# Substitutions in a minibinder against a Streptomyces response regulator

The target was a response regulator from Streptomyces.

Target sequence: MTAPLVPPAVPGGPLRVLICDDNTMLRTALGDVIEAQPDLVLAGSAADAAEAIRLATVERPHVVVLDVRFPGGGPYTAEQILRAVPGARVLAFSAYGDQGPRSEMAAVGVAGYLVKGITNAQLLAEVRALGAQAFRAT

Starting binder sequence: MSEEERRRLEEFGAKAERYAREMADELDRLREKNGGGPFTEEERREIMYAYRYFLENLREFLRR

Predicted structure:
Amino acid sequence: MTAPLVPPAVPGGPLRVLICDDNTMLRTALGDVIEAQPDLVLAGSAADAAEAIRLATVERPHVVVLDVRFPGGGPYTAEQILRAVPGARVLAFSAYGDQGPRSEMAAVGVAGYLVKGITNAQLLAEVRALGAQAFRAT
Amino acid sequence: MSEEERRRLEEFGAKAERYAREMADELDRLREKNGGGPFTEEERREIMYAYRYFLENLREFLRR
Repeated sequence: MTAPLVPPAVPGGPLRVLICDDNTMLRTALGDVIEAQPDLVLAGSAADAAEAIRLATVERPHVVVLDVRFPGGGPYTAEQILRAVPGARVLAFSAYGDQGPRSEMAAVGVAGYLVKGITNAQLLAEVRALGAQAFRAT
Repeated sequence: MSEEERRRLEEFGAKAERYAREMADELDRLREKNGGGPFTEEERREIMYAYRYFLENLREFLRR
């Protein structure tokens, strides 16, 4: 049983979001979407599994937006993040037509699954919904 | 134009310029990786997704 070394964010503060995608342009675009929202903050962005797991462990994000085809493995990355930060919520973010990986991501405990190409509003709605569930233990 | 409108226009320009530079850099990287050959279907799809998000972000910025 591993206790966290860093406490989670104070309730009522902004939702902290980690973006994981090896596409630099997409990381920039999604980062801008998140930072334009007064109730959200970008906790970091990662291009591969090792960086993602490290940042999640240190930053303890409420929500991790995770590319399904992420270098190092999307399902592996999600599983490792949830092991290290059980209170976090992982939102799988898949290229259109990647329906096969949905079951695999669900099996490792991701909380949601969205297809790339949705609007900013649709992405933000899901991030907020999952963020409301993060670290709920009282 | 008001000072606030001038500032917002400058912010829009900076954002558009950053997006354009990142797109150009990625296209150059892919051309070099492919030895001047065509992009793969996956590469084209990823470029198109990023482009759509860049455009949506710029459009949203103008509405605010």

Every structure here was predicted, and every verdict on binding was computed from those models rather than measured.

## Helix 1 and the target's loops

The first design made the substitution Y19N in binder helix 1, where the tyrosine lay against target T28 and hydrogen-bonded to D32. Predicted affinity fell sharply, and the binder could no longer be placed reliably. Asparagine was probably too short to cover T28 and still reach D32.

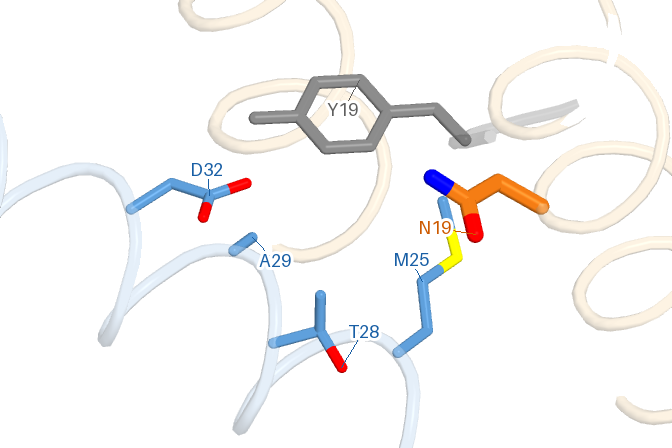
Y19N is shown near target M25, T28, A29 and D32, with the old side chain gray, the new one orange and target residues blue. Only one of the repeated predictions is pictured each time, with dashes for its possible hydrogen bonds; the text goes by what most predictions agree on, which may be fewer bonds.

Next came E26I, again on the starting sequence, replacing a helix 1 glutamate that rested on target M25. The result was a large drop in predicted affinity, with no dependable model of the complex. A hydrophobic residue beside methionine sounds reasonable, and the original contact does not explain the loss.

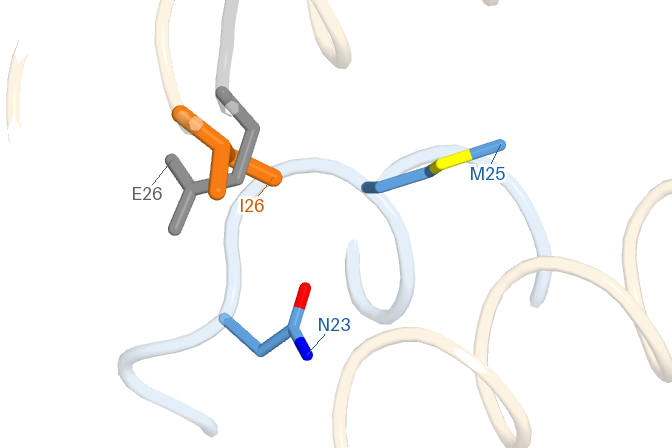
E26I is shown with target N23 and M25.

In helix 2, Y49F removed the hydroxyl from a ring that touched target loop residues A95, K116 and G117. Predicted affinity held about level, and the baseline kept its tyrosine. Phenylalanine still met A95 and K116, though not G117, suggesting that the ring did most of the work.

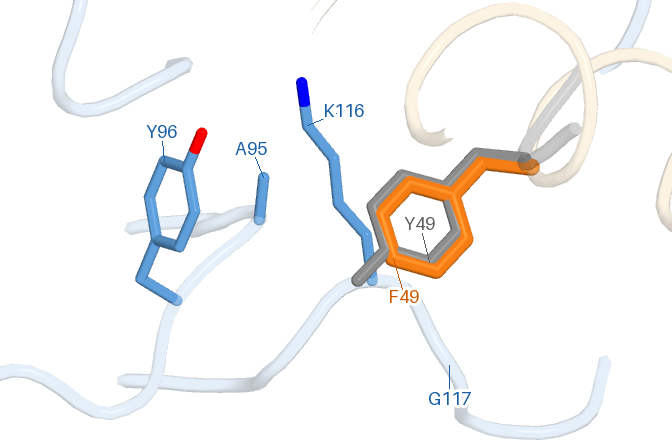
Y49F appears beside target A95, Y96, K116 and G117.

Back in helix 1, E22V replaced a glutamate that both leaned on target T28 and hydrogen-bonded to it. Predicted affinity rose, making this design the baseline. Valine gave up the hydrogen bond but contacted T24, M25 and T28 together. Elsewhere, binder E26 reached target N23, while binder Y53 left target L30. A shorter, uncharged side chain may have settled more easily against the target helix.

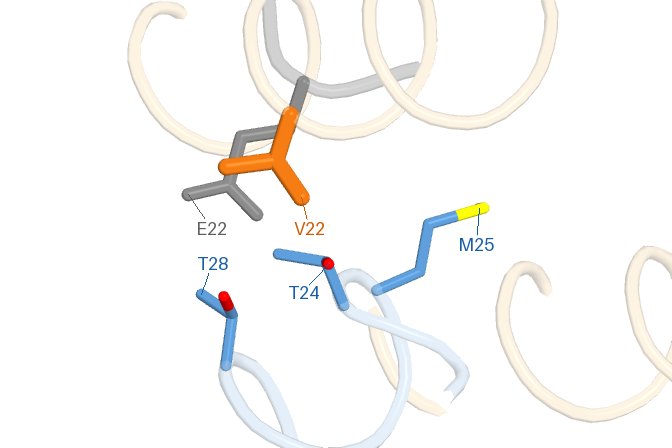
E22V is drawn with target T24, M25 and T28.

## Helix 2, from target N120 to K116

Binder N57 hydrogen-bonded to both the backbone of target A29 and target N120, linking two stretches of the target. With N57D, predicted affinity fell steeply. Aspartate touched V33 but made neither bond and sat close to the negative D32, which also lost its salt bridge to binder K15. The two side chains have nearly the same shape, so the likely causes were charge repulsion and the missing amide NH2, which can donate to a backbone carbonyl.

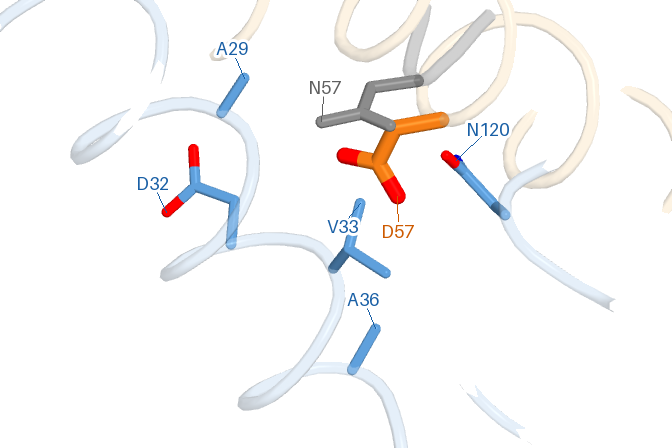
N57D is shown among target A29, D32, V33, A36 and N120.

One turn along, E60Y exchanged a glutamate that lay against target N120 and hydrogen-bonded to it. This lowered predicted affinity. The tyrosine only grazed target A36, apparently trading a useful polar contact for a ring with little to rest on.

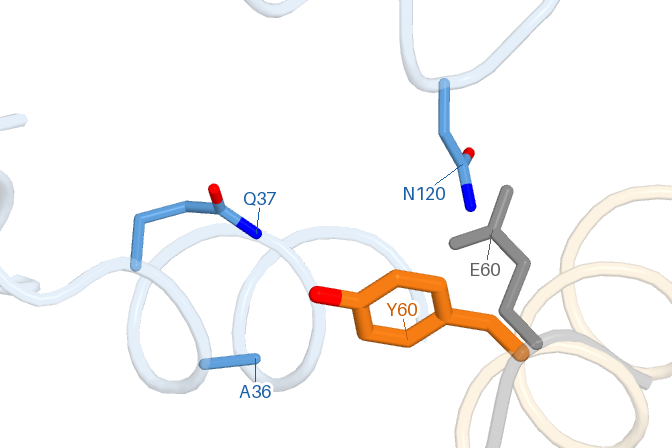
E60Y appears with target A36, Q37 and N120.

A50T enlarged a binder alanine that sat against target M25 and L26. Predicted affinity dropped a long way. Threonine touched the same two residues, but binder E26 lost target N23 and binder E42 lost target Y96. There was probably too little room for a branched side chain without disturbing the surrounding interface.

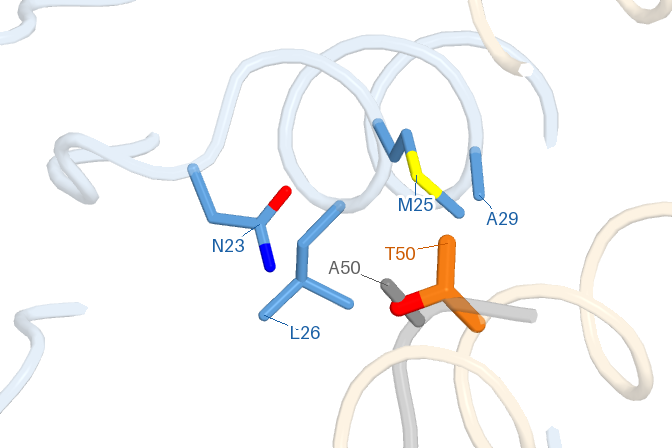
A50T is drawn beside target N23, M25, L26 and A29.

N57Q lengthened by one carbon the binder side chain whose amide bonded to target A29 and N120. A large fall in predicted affinity followed, and no trustworthy binding arrangement emerged. Having an amide was evidently not enough; it probably had to sit at asparagine's distance from the helix.

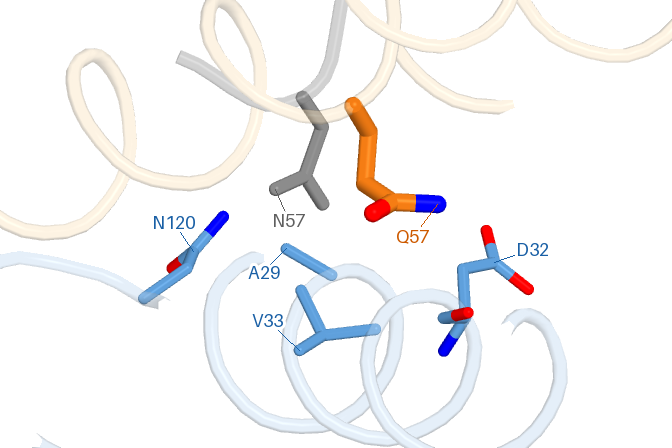
N57Q is shown with target A29, D32, V33 and N120.

Binder E46 formed a salt bridge with target K116 but also lay near the like-charged D67. Neutralizing it with E46Q reduced predicted affinity. Glutamine hydrogen-bonded to K116 and gained a backbone hydrogen bond with target N23, while binder E26 lost its contact with N23. The attraction to K116 seemed to be worth more than relief from D67.

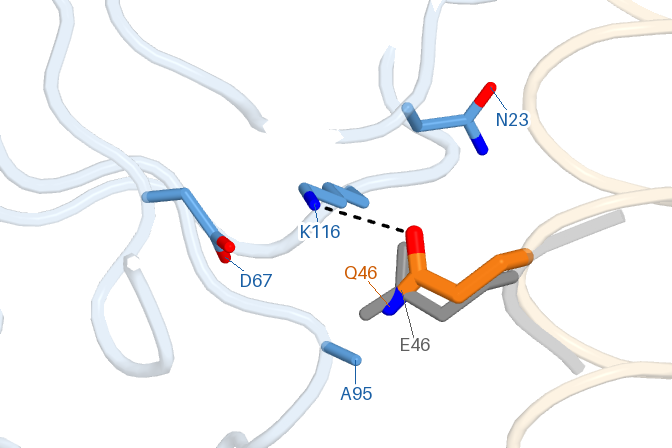
E46Q appears among target N23, D67, A95 and K116.

## Charged edges and the M25–L26 surface

On the baseline carrying E22V, K15L replaced a helix 1 lysine that formed a salt bridge with target D32. Predicted affinity went up, and the baseline now carried both substitutions. Leucine only brushed D32, and binder E42 lost its contact with target Y96, so the contacts offer no clear explanation. Exposed salt bridges often contribute little, and leucine may have helped by favoring the helix.

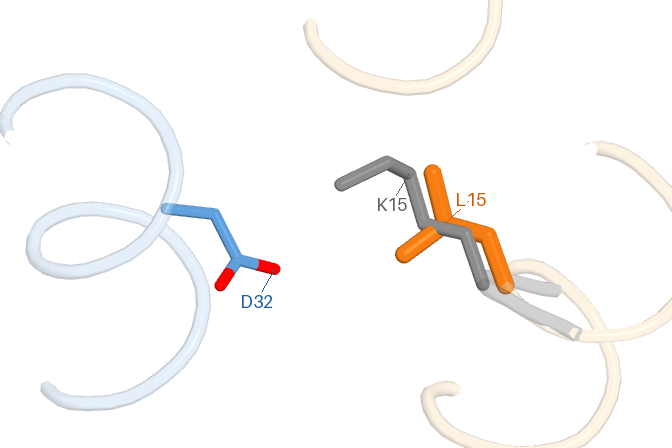
K15L is shown next to target D32.

A50F put an aromatic ring in place of the binder methyl group facing target M25 and L26. Predicted affinity plunged relative to the new baseline. The complex could not be modelled with confidence, consistent with a space too tight for the ring, however well its chemistry matched those hydrophobic neighbors.

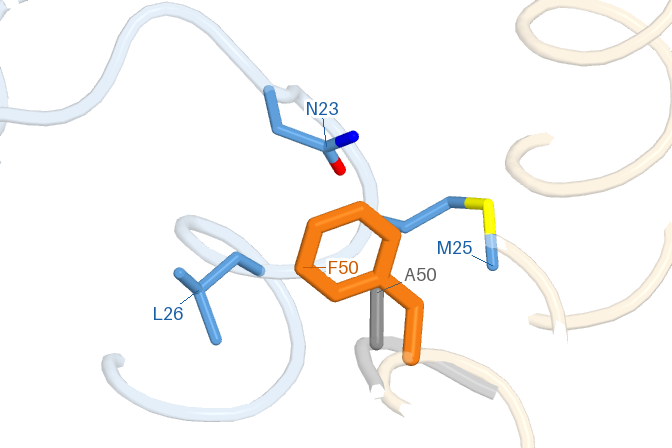
A50F is drawn with target N23, M25 and L26.

E46Q was then tried on this baseline, where the glutamate still paired with target K116. Once more, predicted affinity fell. A hydrogen bond replaced the salt bridge, binder R29 lost its own bridge to target D22, and binder Y53 stopped packing against target I118. A loss in both backgrounds strengthened the case for a negative charge here.

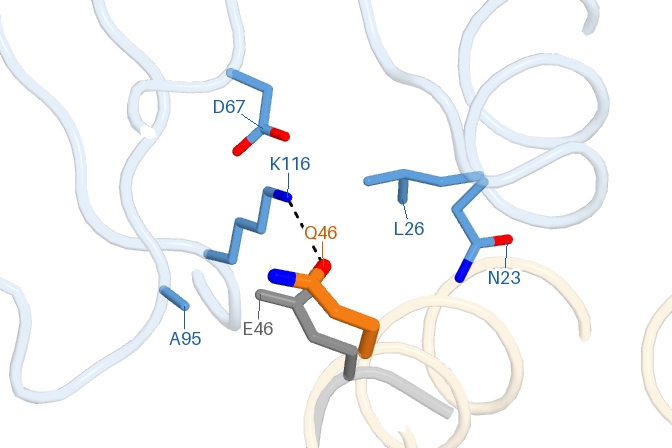
E46Q is shown with target N23, L26, D67, A95 and K116.

E56R reversed the charge of a helix 2 residue that lay across target T119 and N120 and hydrogen-bonded to the N120 backbone. Predicted affinity declined. Arginine bonded to the backbone of target I118 instead, while binder Y53 lost its packing with I118 and its bond to the G117 backbone. N120 begins a target helix, where free backbone NH groups tend to welcome a carboxylate, which may explain the preference for glutamate.

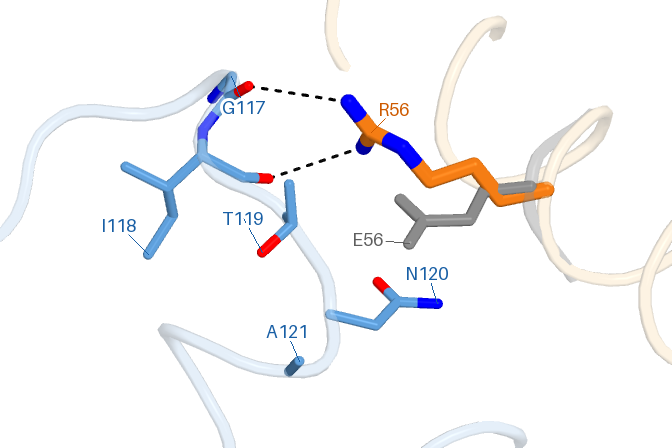
E56R appears beside target G117, I118, T119, N120 and A121.

## Helix 1 against target T24, M25 and T28

M23L swapped one hydrophobic residue for another at a binder position touching target M25. The design fell below the baseline in predicted affinity. Leucine kept the M25 contact, but three pairings along helix 1 disappeared: binder V22 with target T28, E26 with N23, and R29 with D22. Branched leucine may have nudged the helix where flexible methionine could adapt.

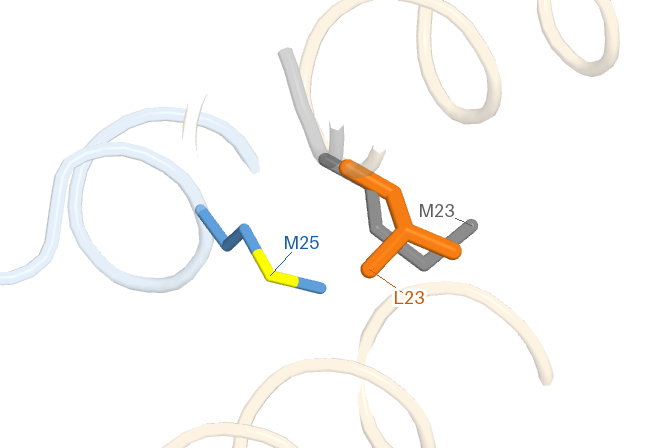
M23L is shown against target M25.

V22I added one carbon to the binder valine nestled among target T24, M25 and T28. Predicted affinity went down. Isoleucine reached all three, yet binder E26 and R29 lost their contacts with target N23 and D22, respectively. The extra bulk plausibly held this part of the helix away from the target loop.

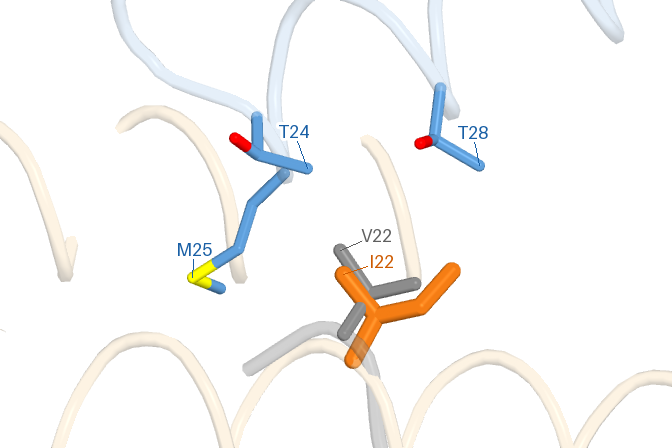
V22I is drawn among target T24, M25 and T28.

V22S put a small polar residue in place of the same valine, against the same three target residues. There was no real change in predicted affinity, so valine stayed in the baseline. Serine touched T28 and hydrogen-bonded to it and to the T24 backbone. Binder E26 gained a bond to T24, although binder Y53 and E56 lost some contacts along target G117 to T119. With serine and valine both ahead of glutamate and isoleucine, small size seemed to matter more than hydrophobicity.

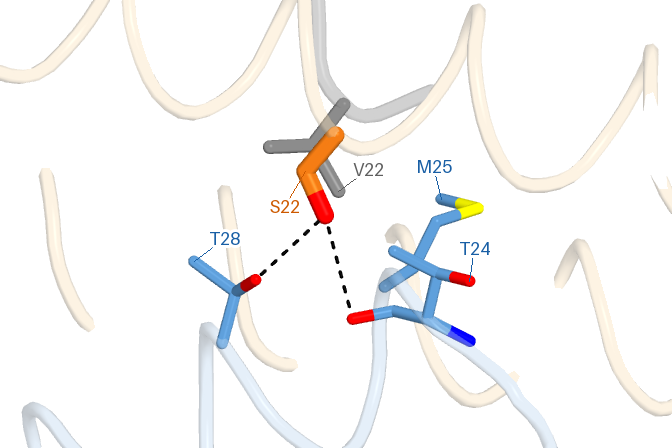
V22S appears with target T24, M25 and T28.

## The target-facing side of helix 2

N57M offered a flexible hydrophobic chain in place of the binder amide bonded to target A29 and N120. Predicted affinity fell heavily. Methionine lay against target D32 and V33 but made neither hydrogen bond. Together with the aspartate and glutamine designs, this pointed to a need for both the length and the polar groups of asparagine.

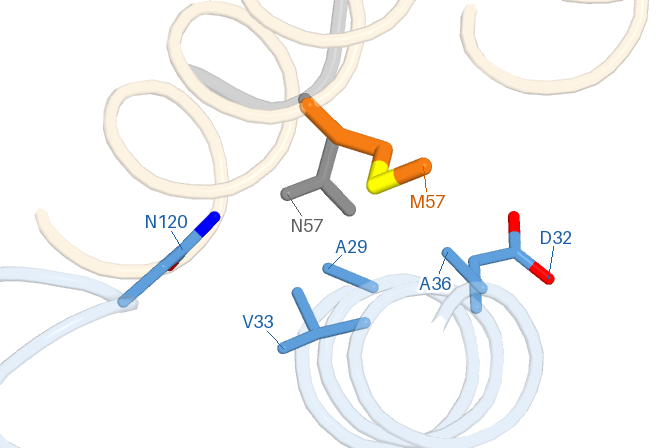
N57M is shown near target A29, D32, V33, A36 and N120.

E56P replaced the binder glutamate that covered target T119 and N120 and bonded to the latter's backbone. The loss of predicted affinity was large, and the binder's position became uncertain. Like arginine, proline lacks the carboxylate, and it probably also distorted helix 2 right beside N57.

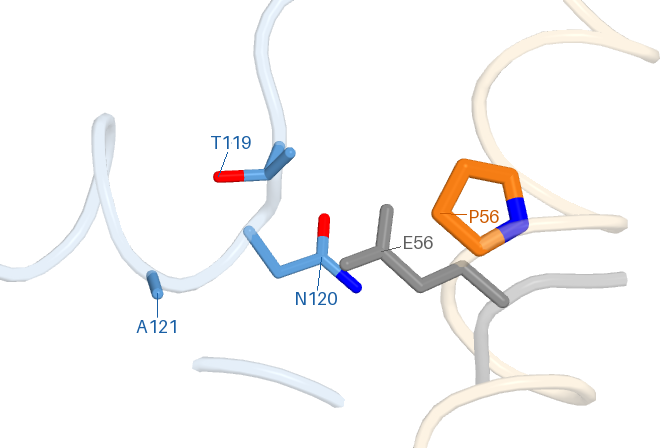
E56P is drawn beside target T119, N120 and A121.

A50I placed a branched hydrophobic side chain where the binder's alanine met target M25 and L26. Predicted affinity ended far below the baseline. Isoleucine kept both contacts, but binder V22, E26 and R29 parted from target T28, N23 and D22, respectively. Polar, aromatic and aliphatic replacements had all done badly, making size the likeliest common cause.

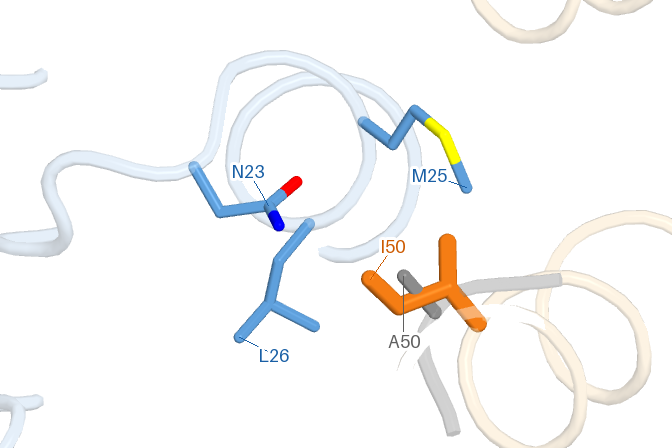
A50I appears next to target N23, M25 and L26.

## What the target wants from a binder

The best design carried K15L and E22V. Its predicted affinity was far above that of the starting binder, and its interface was modelled with confidence.

Final binder sequence: MSEEERRRLEEFGALAERYARVMADELDRLREKNGGGPFTEEERREIMYAYRYFLENLREFLRR

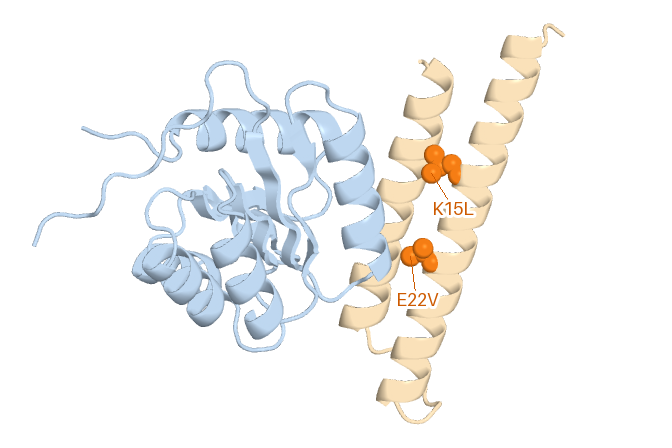
The whole final complex is shown with the target pale blue, the binder pale orange and the side chains of K15L and E22V as orange spheres.

Along the target helix from T24 to D32, the predictions favored a close fit: alanine at binder position 50, a compact valine or serine at 22, methionine over leucine at 23, and tyrosine at 19 to span T28 and D32. They also preferred glutamate to isoleucine at 26 and leucine to lysine at 15, for less clear reasons.

Along target K116 to N120, they favored specific polar partners on the binder: E46 for K116, E56 and E60 for N120, and especially N57, linking N120 to the A29 backbone. Either tyrosine or phenylalanine served at 49. In the final model, binder Y53 lay against target L26, F93 and I118, binder F54 covered M25, T28 and A29, and binder R18 and R29 paired with D32 and D22, although none of these four was substituted.

The predictions argued against extra bulk at binder positions 22 and 50, removal of the acids at 46, 56 and 60, proline within helix 2, and even close relatives of asparagine at 57.